The target is an Actinomycetota deazaflavin-dependent oxidoreductase of the nitroreductase family: MHQSGVSGDGAAWPAEALDAPFAYLTTTGRVSGRPHRIEIWFALDGQRVFLMSGGRDRSDWVKNLMVTPEATVEIAGVRRSGRAVVVGTESPDDALARRLLVSKYQRRDELRDWGVRSLPVVIEVG

The starting design is an 85-residue minibinder: MIELKISIEEFKEALKIFFIQEGLPNIPKEDLEEFYSKLEEEGEPIPLDILLKRLEEVVSKPGDEEYSEDYRERLREFVLKINEQ

Modelled complex:
Amino acid sequence: MHQSGVSGDGAAWPAEALDAPFAYLTTTGRVSGRPHRIEIWFALDGQRVFLMSGGRDRSDWVKNLMVTPEATVEIAGVRRSGRAVVVGTESPDDALARRLLVSKYQRRDELRDWGVRSLPVVIEVG
Amino acid sequence: MIELKISIEEFKEALKIFFIQEGLPNIPKEDLEEFYSKLEEEGEPIPLDILLKRLEEVVSKPGDEEYSEDYRERLREFVLKINEQ
């Protein structure tokens, strides 16, 4: 009987992942080909992992994902592989990403600009 | 001259958030730790211009990607902003 919700099986994230303060995203370096692991804010929508980049497509992790969309996300010690999709402005996921991330990490007025200007990316796990 | 007006610990925390928000450069972990260690050894007060020069050197070291001047300008603006509040 397979256990769901833990490493590598495509199951839902465990409950403690919902409240985790950070995810760890591993992308493939677009020049080096090496793995690059970064700490990042995230929000969950089911199994999907929403991220946002204040540097938009100029940040390294977005540039890496635009070349190699496969990535690994680790949340609360659980590591899952997925594929990145840059969220277009016409997508309903654009407004969803901004709502989820701003509400999770809300700090007074500091997040208003970030929540508007950032580029959303979703990692589709499984 | 103008000095860092927040504690080194407050600066480190603020910088972590900035990197997360803006999409951090691929800075080797040991280089960032070395930068923090040197600040801690020197102790407060820290001249802001020295801090900025050292920080720019850390973020400009080769990883596997280059960063635009726009990113460096935002980093400088961020440091000046947290030093006001």

The site includes the target's aromatic F22, W41 and W114, a loop carrying G54 and G55, and charged residues such as R30, R58 and D60. The binder meets it with helix 1, helix 4 and nearby loops. All structures and outcomes here are a model's predictions, plausible but untested by experiment.

## Mutant 1

In the binder, Q21 rests against target W41 and W114, while E65 and D70 form salt bridges with target R30 and R58. Would you expect Q21E+E65F+D70L to help engagement?

No, it should hinder it severely. The model finds no reliable placement for the binder. Losing both bridges or putting a charge beside tryptophans could be responsible.

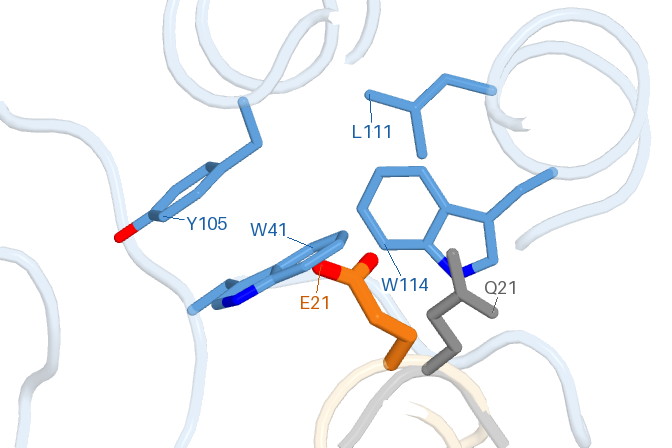
Q21E overlaid on the earlier pose, with the old side chain gray, the new one orange, and target W41, Y105, L111 and W114 blue. The close-ups each come from a single predicted structure, whose polar contacts are dashed; some don't hold up in repeat predictions, and the text doesn't count them.

## Mutant 2

Binder I17 and Q21 both touch target W41, and binder E65 pairs with target R30. Does I17E+Q21Y+E65K leave binding better or worse?

Far worse, with no dependable pose predicted. Charging a hydrophobic contact, adding bulk and reversing a paired charge are all plausible causes.

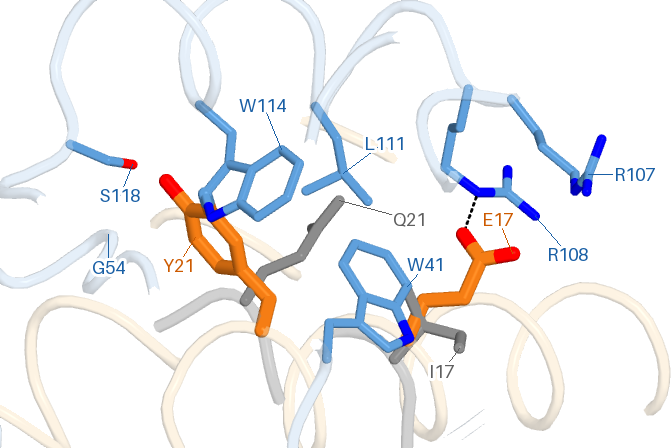
Q21Y and I17E near target W41, G54 and W114.

## Mutant 3

Binder E22 lies against target G54 and G55 and forms a salt bridge with target R117. Does E22A improve binding?

No, predicted binding is much worse, and the pose becomes uncertain. Since this substitution stands alone, glutamate's reach or charge probably helps anchor the binder.

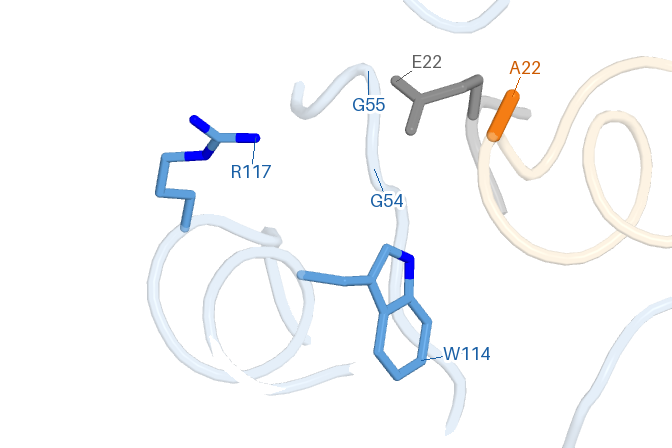
E22A beside target G54, G55, W114 and R117.

## Mutant 4

Binder K16 contacts target F22 and E39, binder Y67 touches target D60, and E22 meets the target's glycine loop. Should K16R+E22N+Y67F help engagement?

No, it should hurt badly, and no convincing complex emerges. Short, neutral asparagine may fail as alanine does, though the other substitutions could contribute.

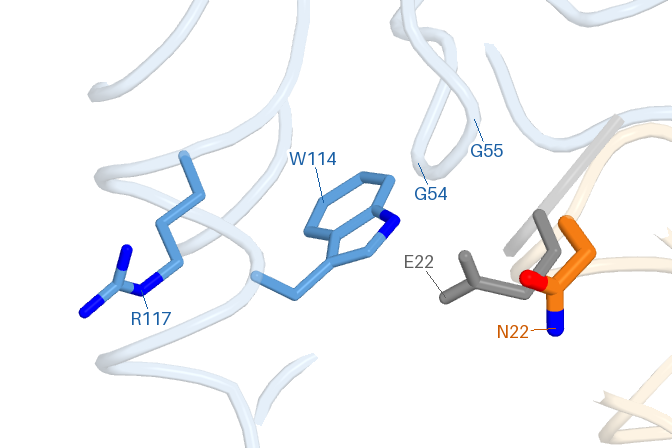
E22N beside target G54, G55, W114 and R117.

## Mutant 5

Binder I20 nestles against target F22, I40 and W41, while Q21 and E22 reach the target's tryptophans and glycines. Is binding better or worse with I20F+Q21L+E22F?

Far worse in the model, which cannot settle on a placement. Extra hydrophobic surface apparently does not make up for the polar groups removed.

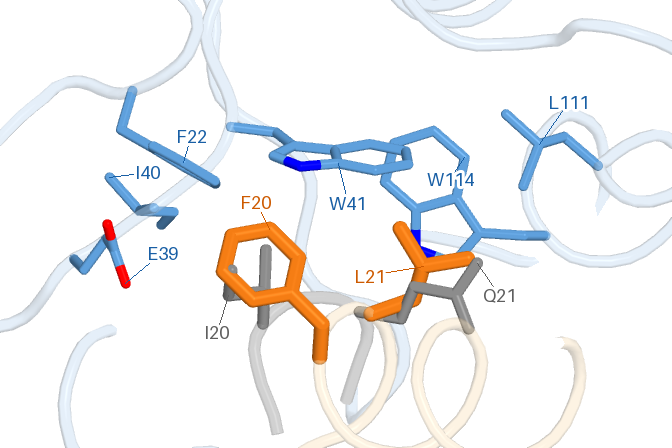
Q21L and I20F among target F22, I40, W41 and W114.

## Mutant 6

Binder E22 and E65 pair with target R117 and R30, and binder D64 touches target S32. Does E22N+D64Q+E65K improve binding?

No, predicted binding falls sharply, leaving no trustworthy pose. Removing acids and adding lysine probably suits this arginine-rich surface poorly.

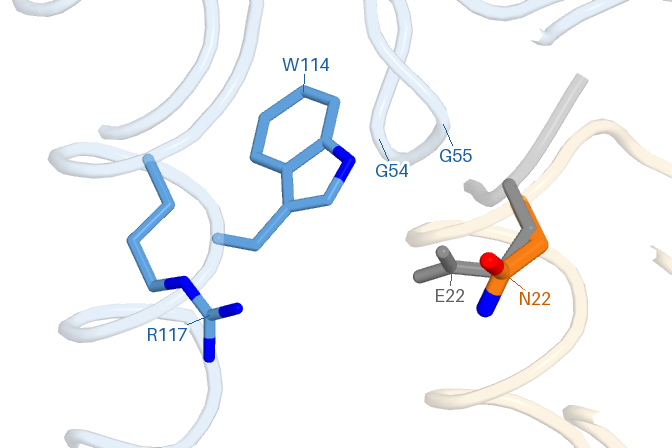
E22N with target G54, G55 and R117.

## Mutant 7

Binder I17 touches target W41, binder Y67 touches target D60, and binder S68 has no consistent partner. Would you expect I17V+Y67H+S68A to help?

No, it should hinder engagement. H67 gains a hydrogen bond to target D60, but V17 loses its contact and A68 makes none. Valine may be too short to reach the tryptophan.

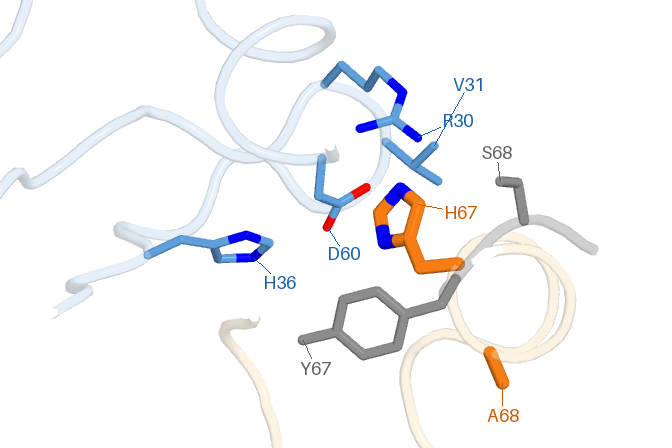
Y67H and S68A near target R30, H36 and D60, with the old binder overlaid on the new pose.

## Mutant 8

The binder's E22, D64 and E65 meet target R117, S32 and R30, respectively. Does E22Q+D64N+E65K leave binding better or worse?

Much worse, the model predicts, and the placement is unresolved. Both amides preserve side-chain size, which points toward charge as the problem without singling out a position.

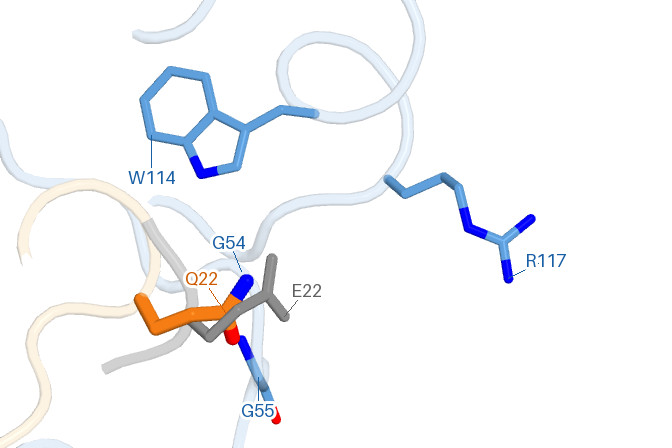
E22Q beside target G54, G55, W114 and R117.

## Mutant 9

Binder I20 sits against target F22 and W41, and E22 against the target's glycine loop. Does I20Y+E22V improve binding?

No, modelled binding is far worse, with no clear pose. Losing glutamate could be enough, so tyrosine's own effect is unknown.

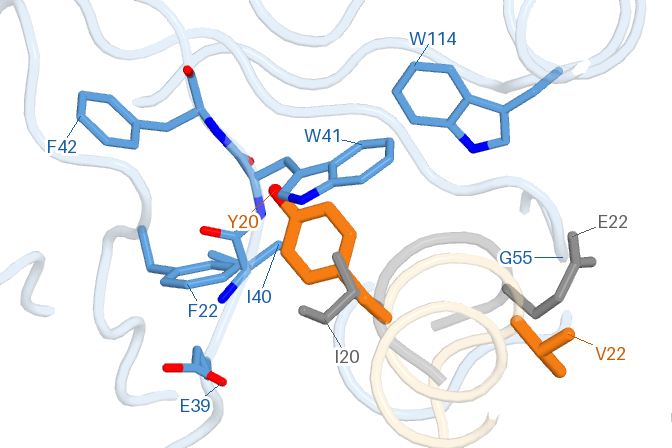
I20Y and E22V overlaid on the earlier pose, near target F22, W41, G55 and W114.

## Mutant 10

Binder K16 pairs with target E39 and, like I20, touches target F22; binder Y67 leans on target D60. Would you expect K16R+I20L+Y67Q to help engagement?

Yes, it should help, and this replaces the starting design as the best design so far. The pose shifts: R16 keeps the salt bridge, L20 gains a backbone-to-backbone hydrogen bond with target W41, and Q67 only grazes target D60.

Binder E22 adds hydrogen bonds with target G54 and W61, while binder Q21 loses those with target G54 and W114. Helix 1 may simply sit better this way.

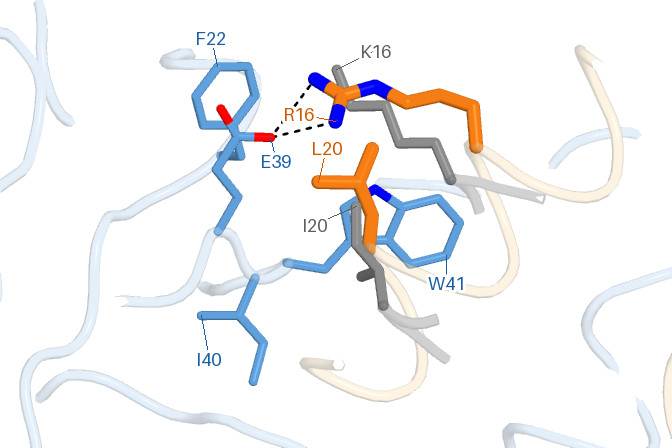
I20L and K16R against target F22, E39, I40 and W41.

## Mutant 11

Binder E66 now hydrogen-bonds to the target's R30–S32 backbone and its S32 and H36 side chains, while binder S68 bonds to target D60. Is E66R+S68R better or worse than the best design so far?

Far worse, with no credible pose predicted. Backbone NH groups suit a carboxylate, so arginine is probably a mismatch at 66, though S68R may also hurt.

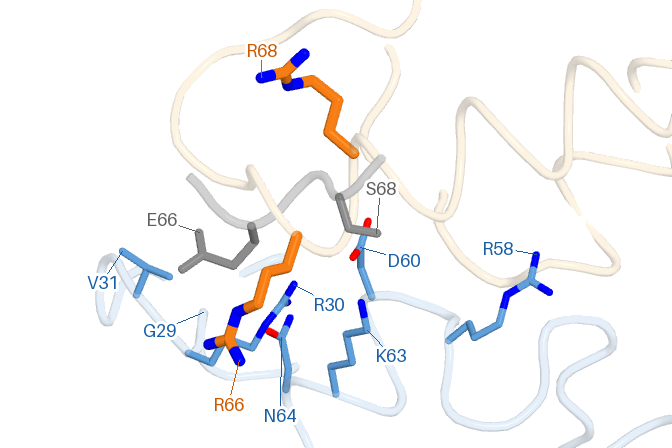
E66R and S68R overlaid on the earlier pose, near target R30, V31, D60 and K63.

## Mutant 12

In the shifted pose, binder E22 bonds to the backbone of target G54 and G55 and pairs with target R117. Does E22A improve binding here?

No, it makes predicted binding much worse. A22 merely brushes target S59, and binder L20 and R74 lose their hydrogen bonds to target W41 and S59. The glutamate seems to steady contacts beyond its own.

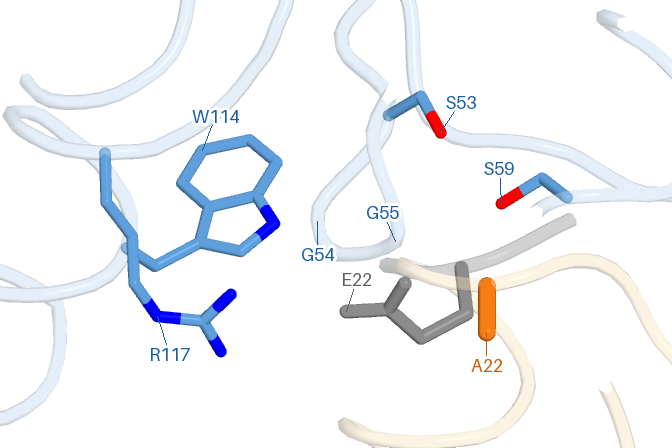
E22A near target G54, G55, S59 and R117.

## Mutant 13

Binder L20 fits against target F22, E39 and W41. Should reverting it with L20I help engagement?

No, it should hinder it greatly. The backbone bond to target W41 disappears, binder I17 loses that tryptophan too, and E22 loses its bonds with target G54 and W61. Isoleucine branches closer to the backbone, which may keep the helix from seating. Leucine itself therefore matters in this design.

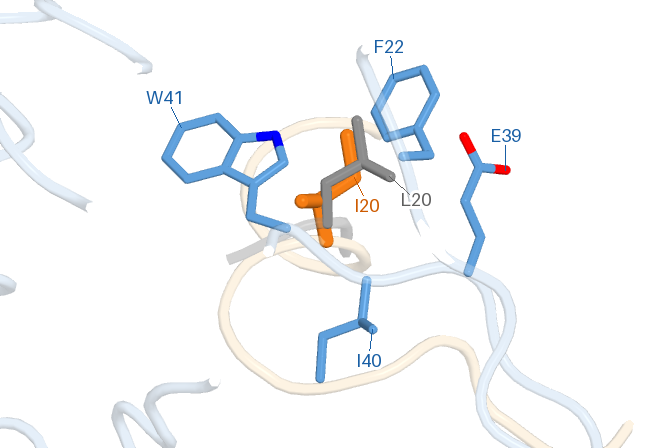
L20I against target F22, E39, I40 and W41.

## Mutant 14

Binder E22 holds the target's glycine loop, binder R74 contacts target G55 and S59 near R58, and binder E77 has no steady partner. Does E22W+R74E+E77Y leave binding better or worse?

Worse, by prediction. W22 lies against target G55, R58 and S59, but E74 and Y77 make no lasting contact, and L20 loses its backbone bond. Tryptophan's broad surface may partly offset the missing carboxylate.

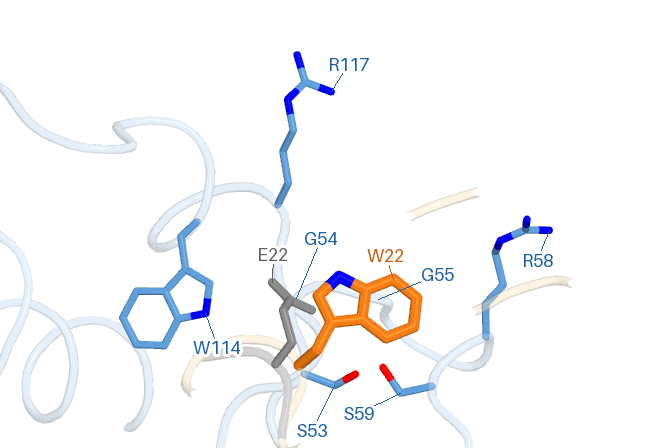
E22W among target G55, R58, S59 and R117.

## Mutant 15

Binder Y71 makes only glancing contact with target D60. Does Y71E improve binding?

Yes, predicted binding improves greatly, making this the best design so far. E71 hydrogen-bonds to the backbone of target D60, which apparently outweighs having two acids close together. Binder E22, S68 and E73 also gain contacts with target W114, K63 and R58, respectively.

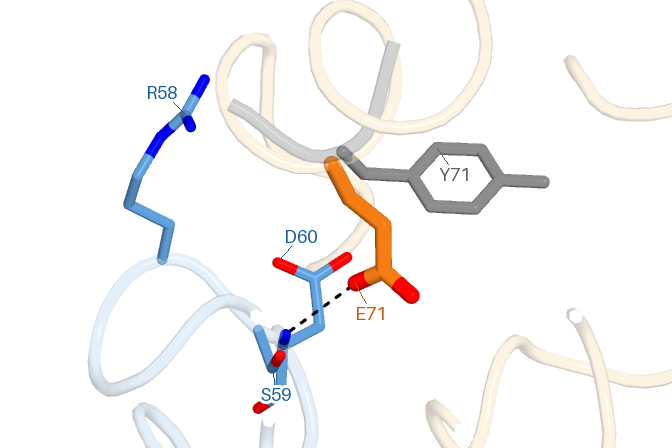
Y71E beside target R58, S59 and D60.

## Mutant 16

Binder E66 grips the target's R30–S32 loop, while binder R74 touches target G55 and R58 and bonds to S59. Would you expect E66D+R74L to help engagement?

Yes, it should help, and both substitutions are kept. The shorter D66 preserves the hydrogen bonds, and L74 still touches target G55 and R58, although binder D70 loses its bridge to that arginine. A less flexible acid or less positive charge near target R58 could explain the gain, but neither substitution is tested alone.

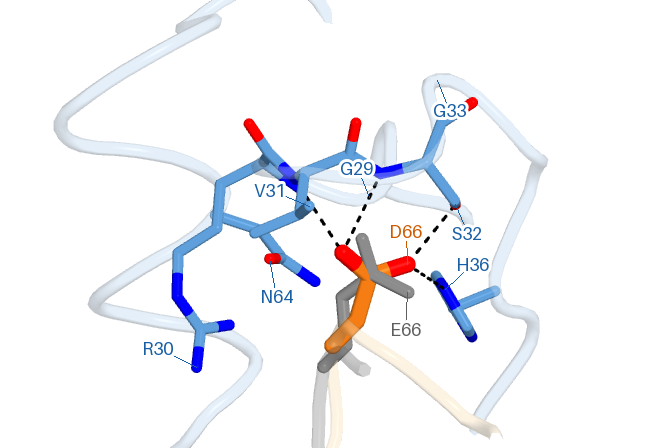
E66D beside target R30, V31, S32 and H36.

## What the target wants

The best design overall carries K16R+I20L+E66D+Y67Q+Y71E+R74L: MIELKISIEEFKEALRIFFLQEGLPNIPKEDLEEFYSKLEEEGEPIPLDILLKRLEEVVSKPGDEDQSEDERELLREFVLKINEQ

Its interface is confidently modelled, and it is predicted to bind far better than the starting design.

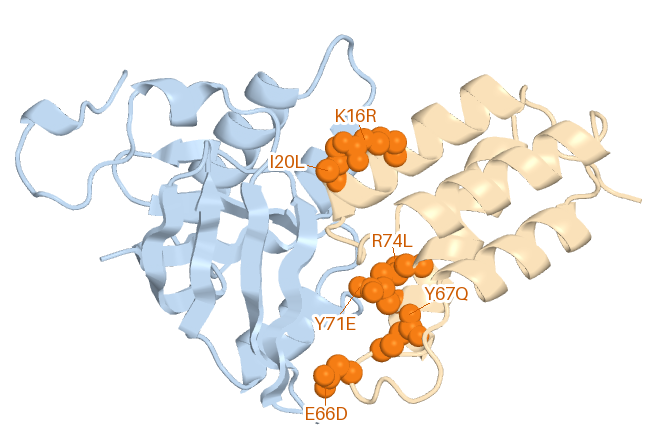
The final complex, with the target pale blue, the binder pale orange and the substituted side chains as orange spheres.

On binder helix 1, the predictions favor leucine at 20 against target F22 and W41, and glutamate at 22 against the target's glycine loop. Binder I17 and Q21 beside the tryptophans, and a positive residue at 16 facing target E39, also look useful, though they are only varied in combination.

Further along the binder, the predictions favor acids that can reach the target's backbone: one at 66 for R30–S32, and glutamate at 71 for D60. Leucine at binder position 74 appears to suit the surface by target R58.

They argue against replacing E22 or restoring isoleucine at 20 and, less certainly, against shortening I17 or putting positive charges at binder positions 65, 66 and 68.